# Side-chain changes in a minibinder against a Chryseobacterium protein

The target is an alpha amylase C-terminal domain-containing protein from Chryseobacterium.

Target sequence: MENHDTQQLQALESAVKDWFKPLAYAIILLTDEAYPCVFYPDLFGAEYIDIKEDQEVHIIMPKVEELPGLLEARKLFAYGKQIDYFDHPNCIAFVRTGDETHPGCVVIMSNSEEGYKEIELGKEHADSVYIDFLKNRHEEISTDQNGKAVFRVNPGSVSVWVRKQ

Starting binder sequence: RRQIGLEPFAVPEPDGTSLVFVFEYDDGSVALLVFQPDMSMRFAEAPLDARAPEATALVDVDGDGVPDYELTLRDGRFDVRRLPQ

Every structure and binding effect described here was predicted by computation, not measured.

Candidate 1. The starting binder, as the first parent, received Q3N and R77K. Its loop residue Q3 had hydrogen-bonded to target T31, Q82 and the D32 backbone, while R77 only grazed target N3. With these changes, the binder likely ranked below the parent. The asparagine kept the backbone bond but lost those to T31 and Q82, and K77 made no lasting contact. The shorter amide may have lacked reach, although the two changes were not separated.

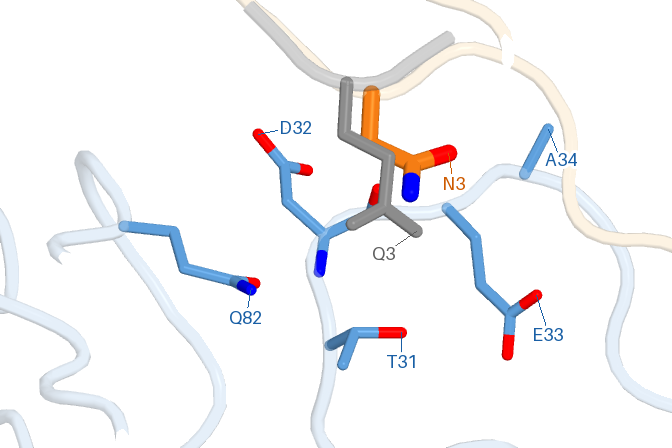
Q3N near target T31, D32, E33 and Q82, with the old side chain in gray, the new one in orange and target residues in blue. Only one of the repeated predictions is pictured each time, with dashes for its possible hydrogen bonds; the text goes by what most predictions agree on, which may be fewer bonds.

Candidate 2. M39R changed a residue on binder strand 4 that lay against target W19, F20 and N111 and hydrogen-bonded to N111 through its backbone. Its predicted effect was to strengthen binding. R39 gave up F20 but kept the rest. Arginine can lay its long chain and positive tip against an aromatic ring, which may have suited W19, though no new contact explained the gain. This candidate became the parent.

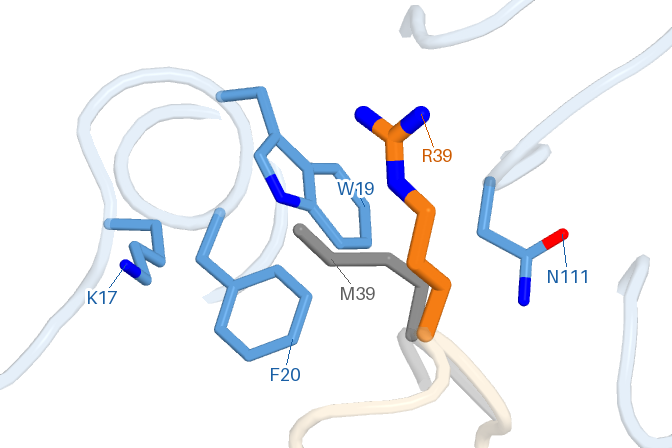
M39R beside target W19, F20 and N111.

Candidate 3. R39E reversed the charge of the binder residue resting on target W19 and N111. The prediction flagged a possible affinity loss. E39 kept the backbone bond and gained a hydrogen bond to W19, but no longer packed against N111. A shorter, negative side chain probably fitted this spot less well, and the extra bond did not compensate. R39 stayed.

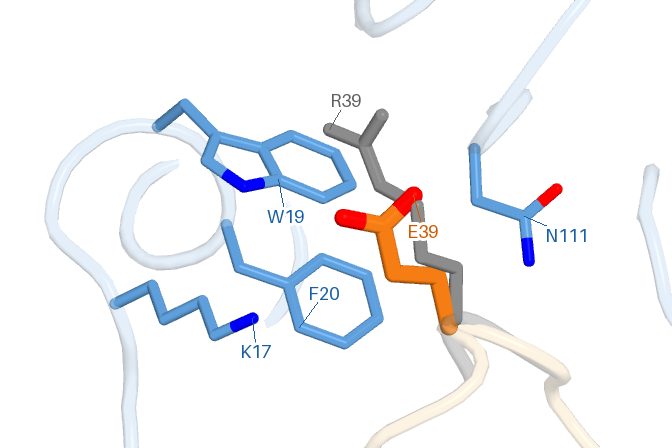
R39E with target K17, W19, F20 and N111.

Candidate 4. L33I altered a leucine on binder strand 3 that contacted target I27 and I92. The change produced weaker predicted binding. I33 left both partners for target F86, and binder M41 lost its backbone bond to target P89. Although binder Y25 gained a hydrogen bond to target D84, moving the side-chain branch nearer the backbone seemed to disturb the fit.

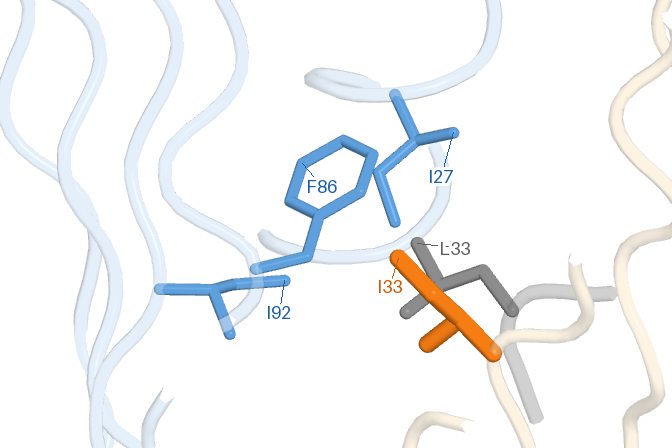
L33I among target I27, F86 and I92.

Candidate 5. L33R and R39I were made together, replacing the binder's leucine against target I27 and I92 and its arginine against target W19 and N111. With this pair, the binder likely ranked far below the parent. No reliable bound arrangement emerged, so the new contacts could not be read. Burying a charge among hydrophobic residues was a plausible cause, but the loss of R39 could also have contributed.

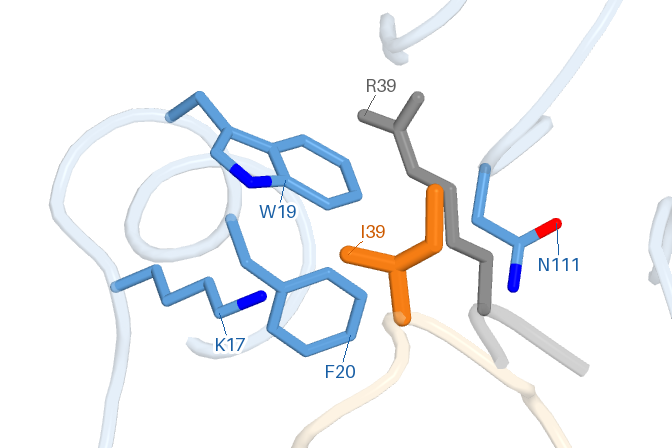
R39I near target W19, F20 and N111.

Candidate 6. F43Q replaced a ring on binder strand 4 that leaned on target F86. It was predicted to weaken binding greatly. Q43 still reached F86, but binder L33 lost target I27, R39 lost its packing on target N111, and M41 lost target M109. Contact alone was evidently not enough: the pairing of aromatic rings probably helped seat the whole sheet.

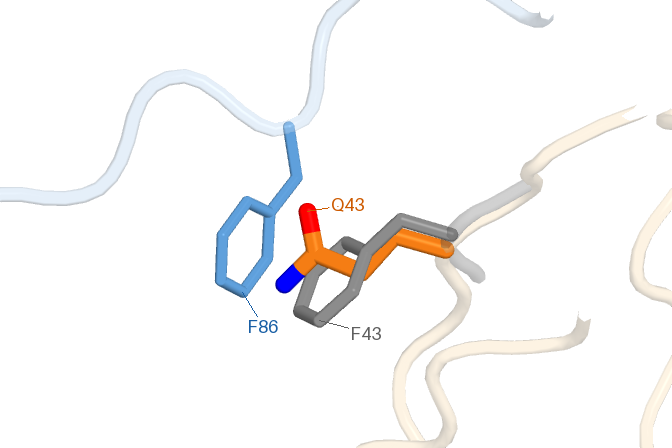
F43Q next to target F86.

Candidate 7. Q3H exchanged the binder glutamine that bonded to target T31, Q82 and the D32 backbone. The flag here was for little or no change in predicted affinity. H3 rested against D32 and Q82 and hydrogen-bonded to target D84 instead. One set of polar contacts apparently stood in for another, and the parent kept Q3.

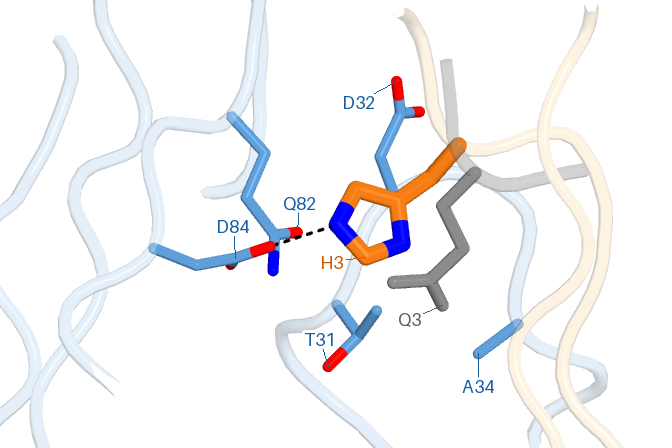
Q3H among target T31, D32, Q82 and D84.

Candidate 8. P8V and T17E changed binder strands 1 and 2. P8 had only brushed target Q8, and T17 had sat against target A15. Together they produced tighter predicted binding. V8 packed against target Q8 and I28, E17 only skimmed target S14, and binder F23 picked up target I27. Better hydrophobic packing was a reasonable explanation, but neither change was tested alone. Both were carried into the new parent.

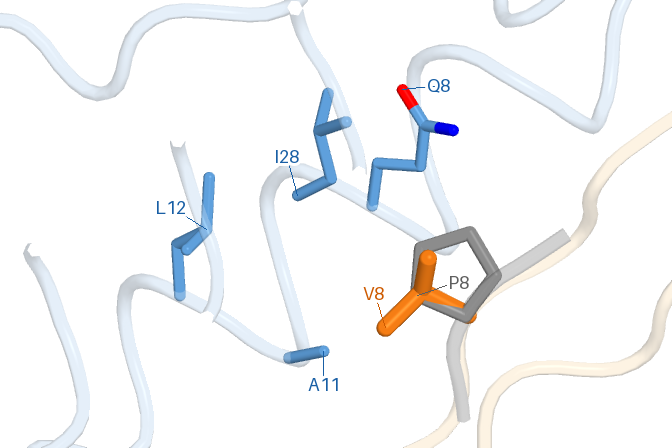
P8V with target Q8, A11, L12 and I28.

Candidate 9. F9H and R42H replaced binder F9, in slight contact with target Q7 and A11, and binder R42, which lay on target P89. With both, the binder likely ranked alongside the parent. H9 remained peripheral and H42 had no stable contact. Binder L19 gained target F20, while M41 lost its backbone bond to P89 and Q3 and R39 lost some packing. Either these differences mattered little or they cancelled, and the parent was retained.

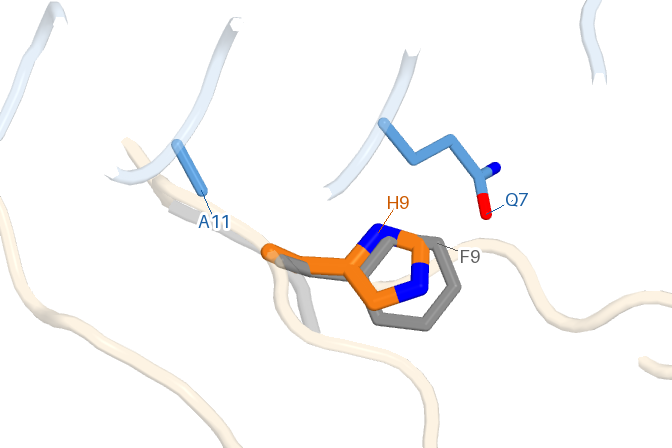
F9H beside target Q7 and A11.

Candidate 10. Q3R put a long, positive side chain where the binder's glutamine bonded to target T31, Q82 and the D32 backbone. The modelled effect was to weaken binding sharply. R3 formed a salt bridge with target D84 but lost all the glutamine's contacts, and binder V8 came away from target I28. Histidine had reached D84 while staying against D32 and Q82, so arginine was probably too long to sit snugly here.

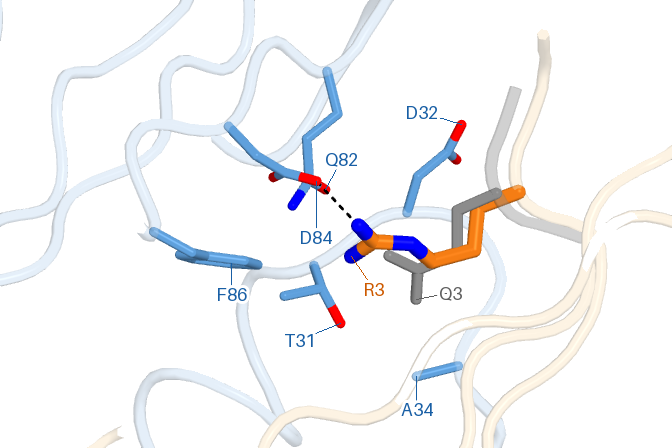
Q3R near target T31, D32, Q82 and D84.

Candidate 11. R77L changed a residue on binder strand 7 that had no persistent contact with the target in this parent. Predicted affinity was flagged as essentially unchanged. L77 made no such contact either, and the change was not kept. This tolerance suggested, without proving it, that Q3N had caused the decline in candidate 1.

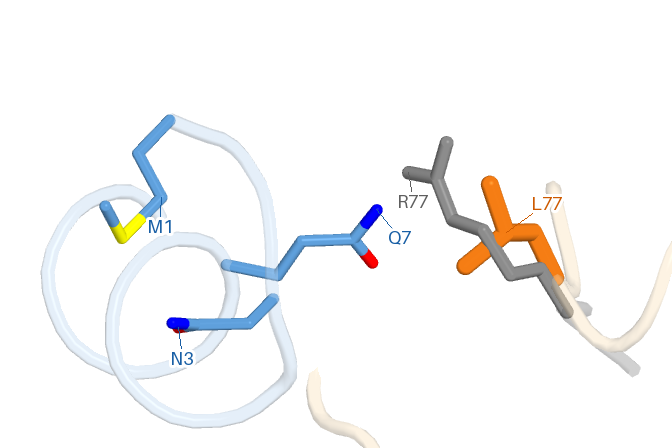
R77L with target M1, N3 and Q7.

Candidate 12. L19A and Q36D shortened two binder side chains. L19, on strand 2, had packed against target A11 and V16, while Q36, on strand 3, had just reached target F20. The pair produced weaker computed binding. A19 only grazed target A15, V16 and F20, and D36 made no regular contact. Removing leucine's bulk probably left a gap, though the new negative charge may have shared the blame.

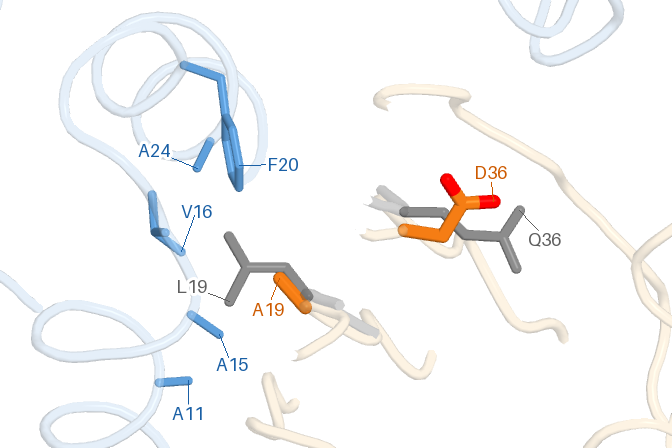
L19A and Q36D near target A11, A15, V16 and F20.

Candidate 13. F35W enlarged a ring on binder strand 3 that nestled among target F20, L23, A24 and I27. With tryptophan, the binder likely ranked below the parent. W35 kept these partners and added target M109, but binder M41 lost M109 and S110 while gaining target P89. The larger ring seemed to crowd a neighbor out of space it had already filled well.

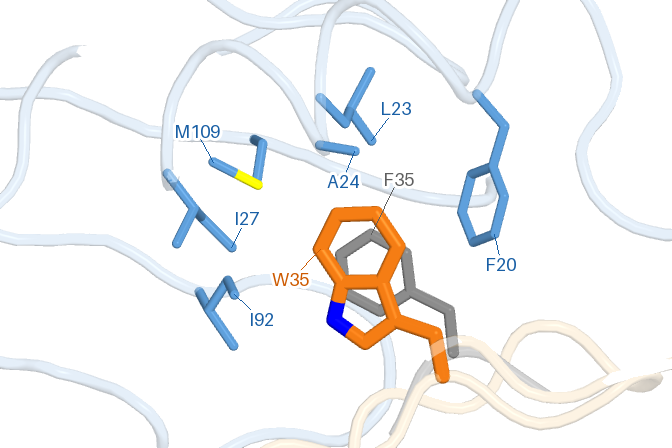
F35W among target F20, L23, A24, I27 and M109.

Candidate 14. F23Y added a hydroxyl to the ring on binder strand 2 that touched target I27 and F86. This was predicted to weaken binding. Y23 held F86 but lost I27, and binder V8 lost target I28. The hydroxyl found no hydrogen-bond partner on the target and may have shifted the ring off the hydrophobic patch.

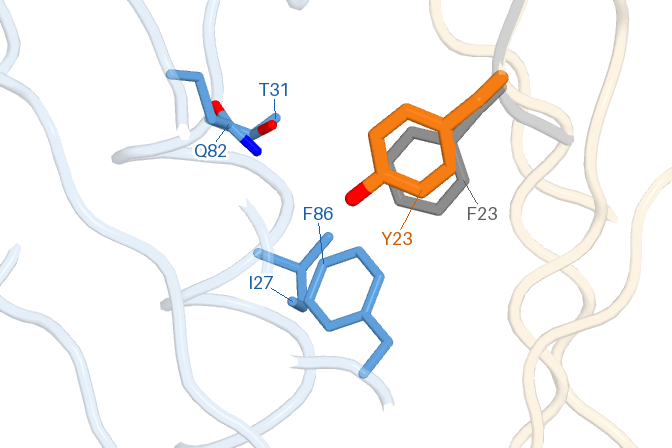
F23Y with target I27, T31, Q82 and F86.

Candidate 15. V8I lengthened the binder valine that packed against target Q8 and I28. The prediction flagged no appreciable effect on affinity. The isoleucine kept I28 and lost Q8. Either branched hydrophobic side chain apparently served here, and the parent kept V8.

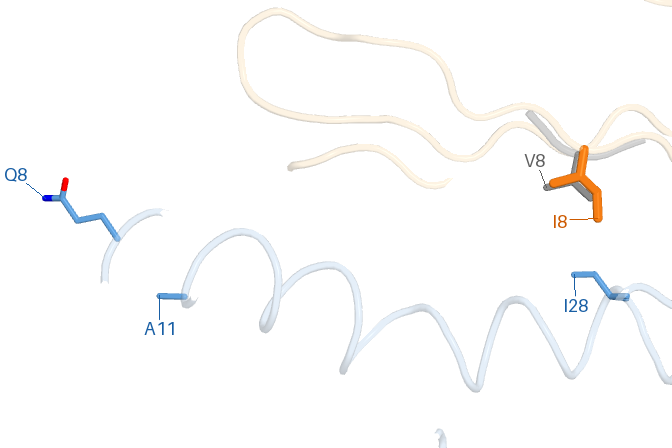
V8I beside target Q8, A11 and I28.

Candidate 16. F23L and F43R removed two binder rings. Both had contacted target F86, and F23 had also touched target I27. The result was much weaker predicted binding. L23 hardly reached F86 and lost I27, R43 still lay against F86, and binder L6 lost target A34. The changes could not be weighed separately, but the outcome agreed with F43Q in suggesting that F86 favored aromatic partners.

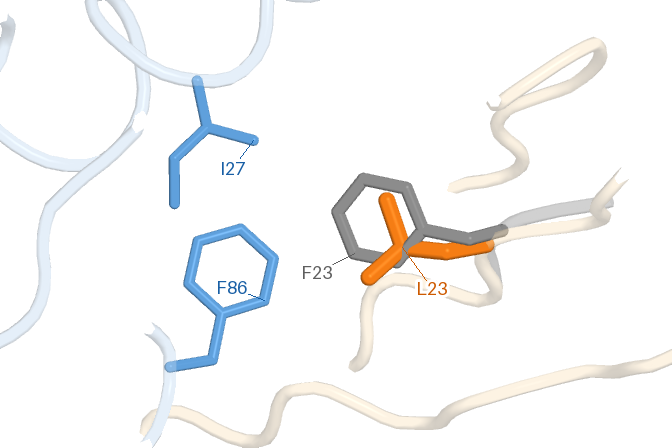
F23L near target I27 and F86.

Candidate 17. E17I and L19E were combined on binder strand 2, where E17 had skimmed target S14 and L19 had packed against target A11 and V16. With these changes, the binder likely ranked far below the parent. I17 only brushed target A15, while E19 lay against target V16 and F20, and binder F35, R39 and M41 each lost some packing. A carboxylate on that hydrophobic surface was the likelier cause, though it was not isolated.

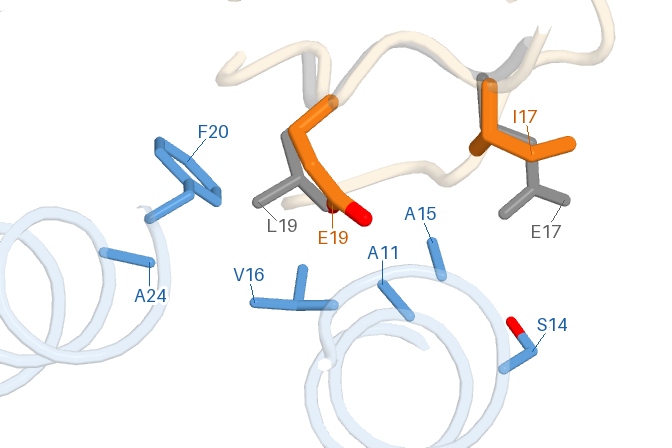
L19E and E17I with target A11, S14, A15, V16 and F20.

The best design overall was candidate 8, which carried P8V, T17E and M39R. It was predicted to bind far better than the starting binder, with a confidently modelled interface.

Final binder sequence: RRQIGLEVFAVPEPDGESLVFVFEYDDGSVALLVFQPDRSMRFAEAPLDARAPEATALVDVDGDGVPDYELTLRDGRFDVRRLPQ

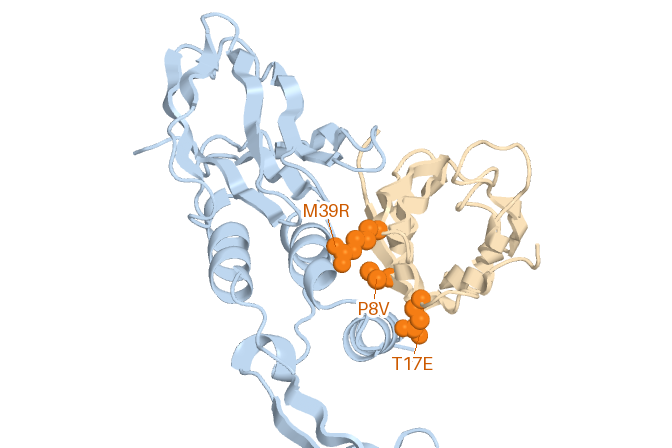
The whole final complex, with the target in pale blue, the binder in pale orange and the side chains that differ from the start as orange spheres.

For this target, the predictions favored a closely fitted hydrophobic face on the binder's sheet. Binder F21, F23 and F35 covered target I27, F23 and F43 met target F86, and L33 and M41 met target I92. Phenylalanine was preferred over every alternative tried at binder positions 23, 35 and 43, and leucine at 19 and 33, although several alternatives came only in pairs. Position 8 accepted valine or isoleucine against target I28.

Around that face, the predictions favored arginine at binder position 39 against target W19, and glutamine or histidine at position 3 near target D32 and Q82. Binder R2 formed salt bridges with target D32 and E33, but like F21 and M41 it was never varied. Positions 9, 42 and 77 appeared tolerant.

The changes to avoid, by these predictions, were charges in the hydrophobic face, loss of the rings beside target F86, extra bulk at binder position 35, arginine at 3 and glutamate at 39. A new hydrogen bond or salt bridge did not improve predicted binding when it came at the expense of existing packing.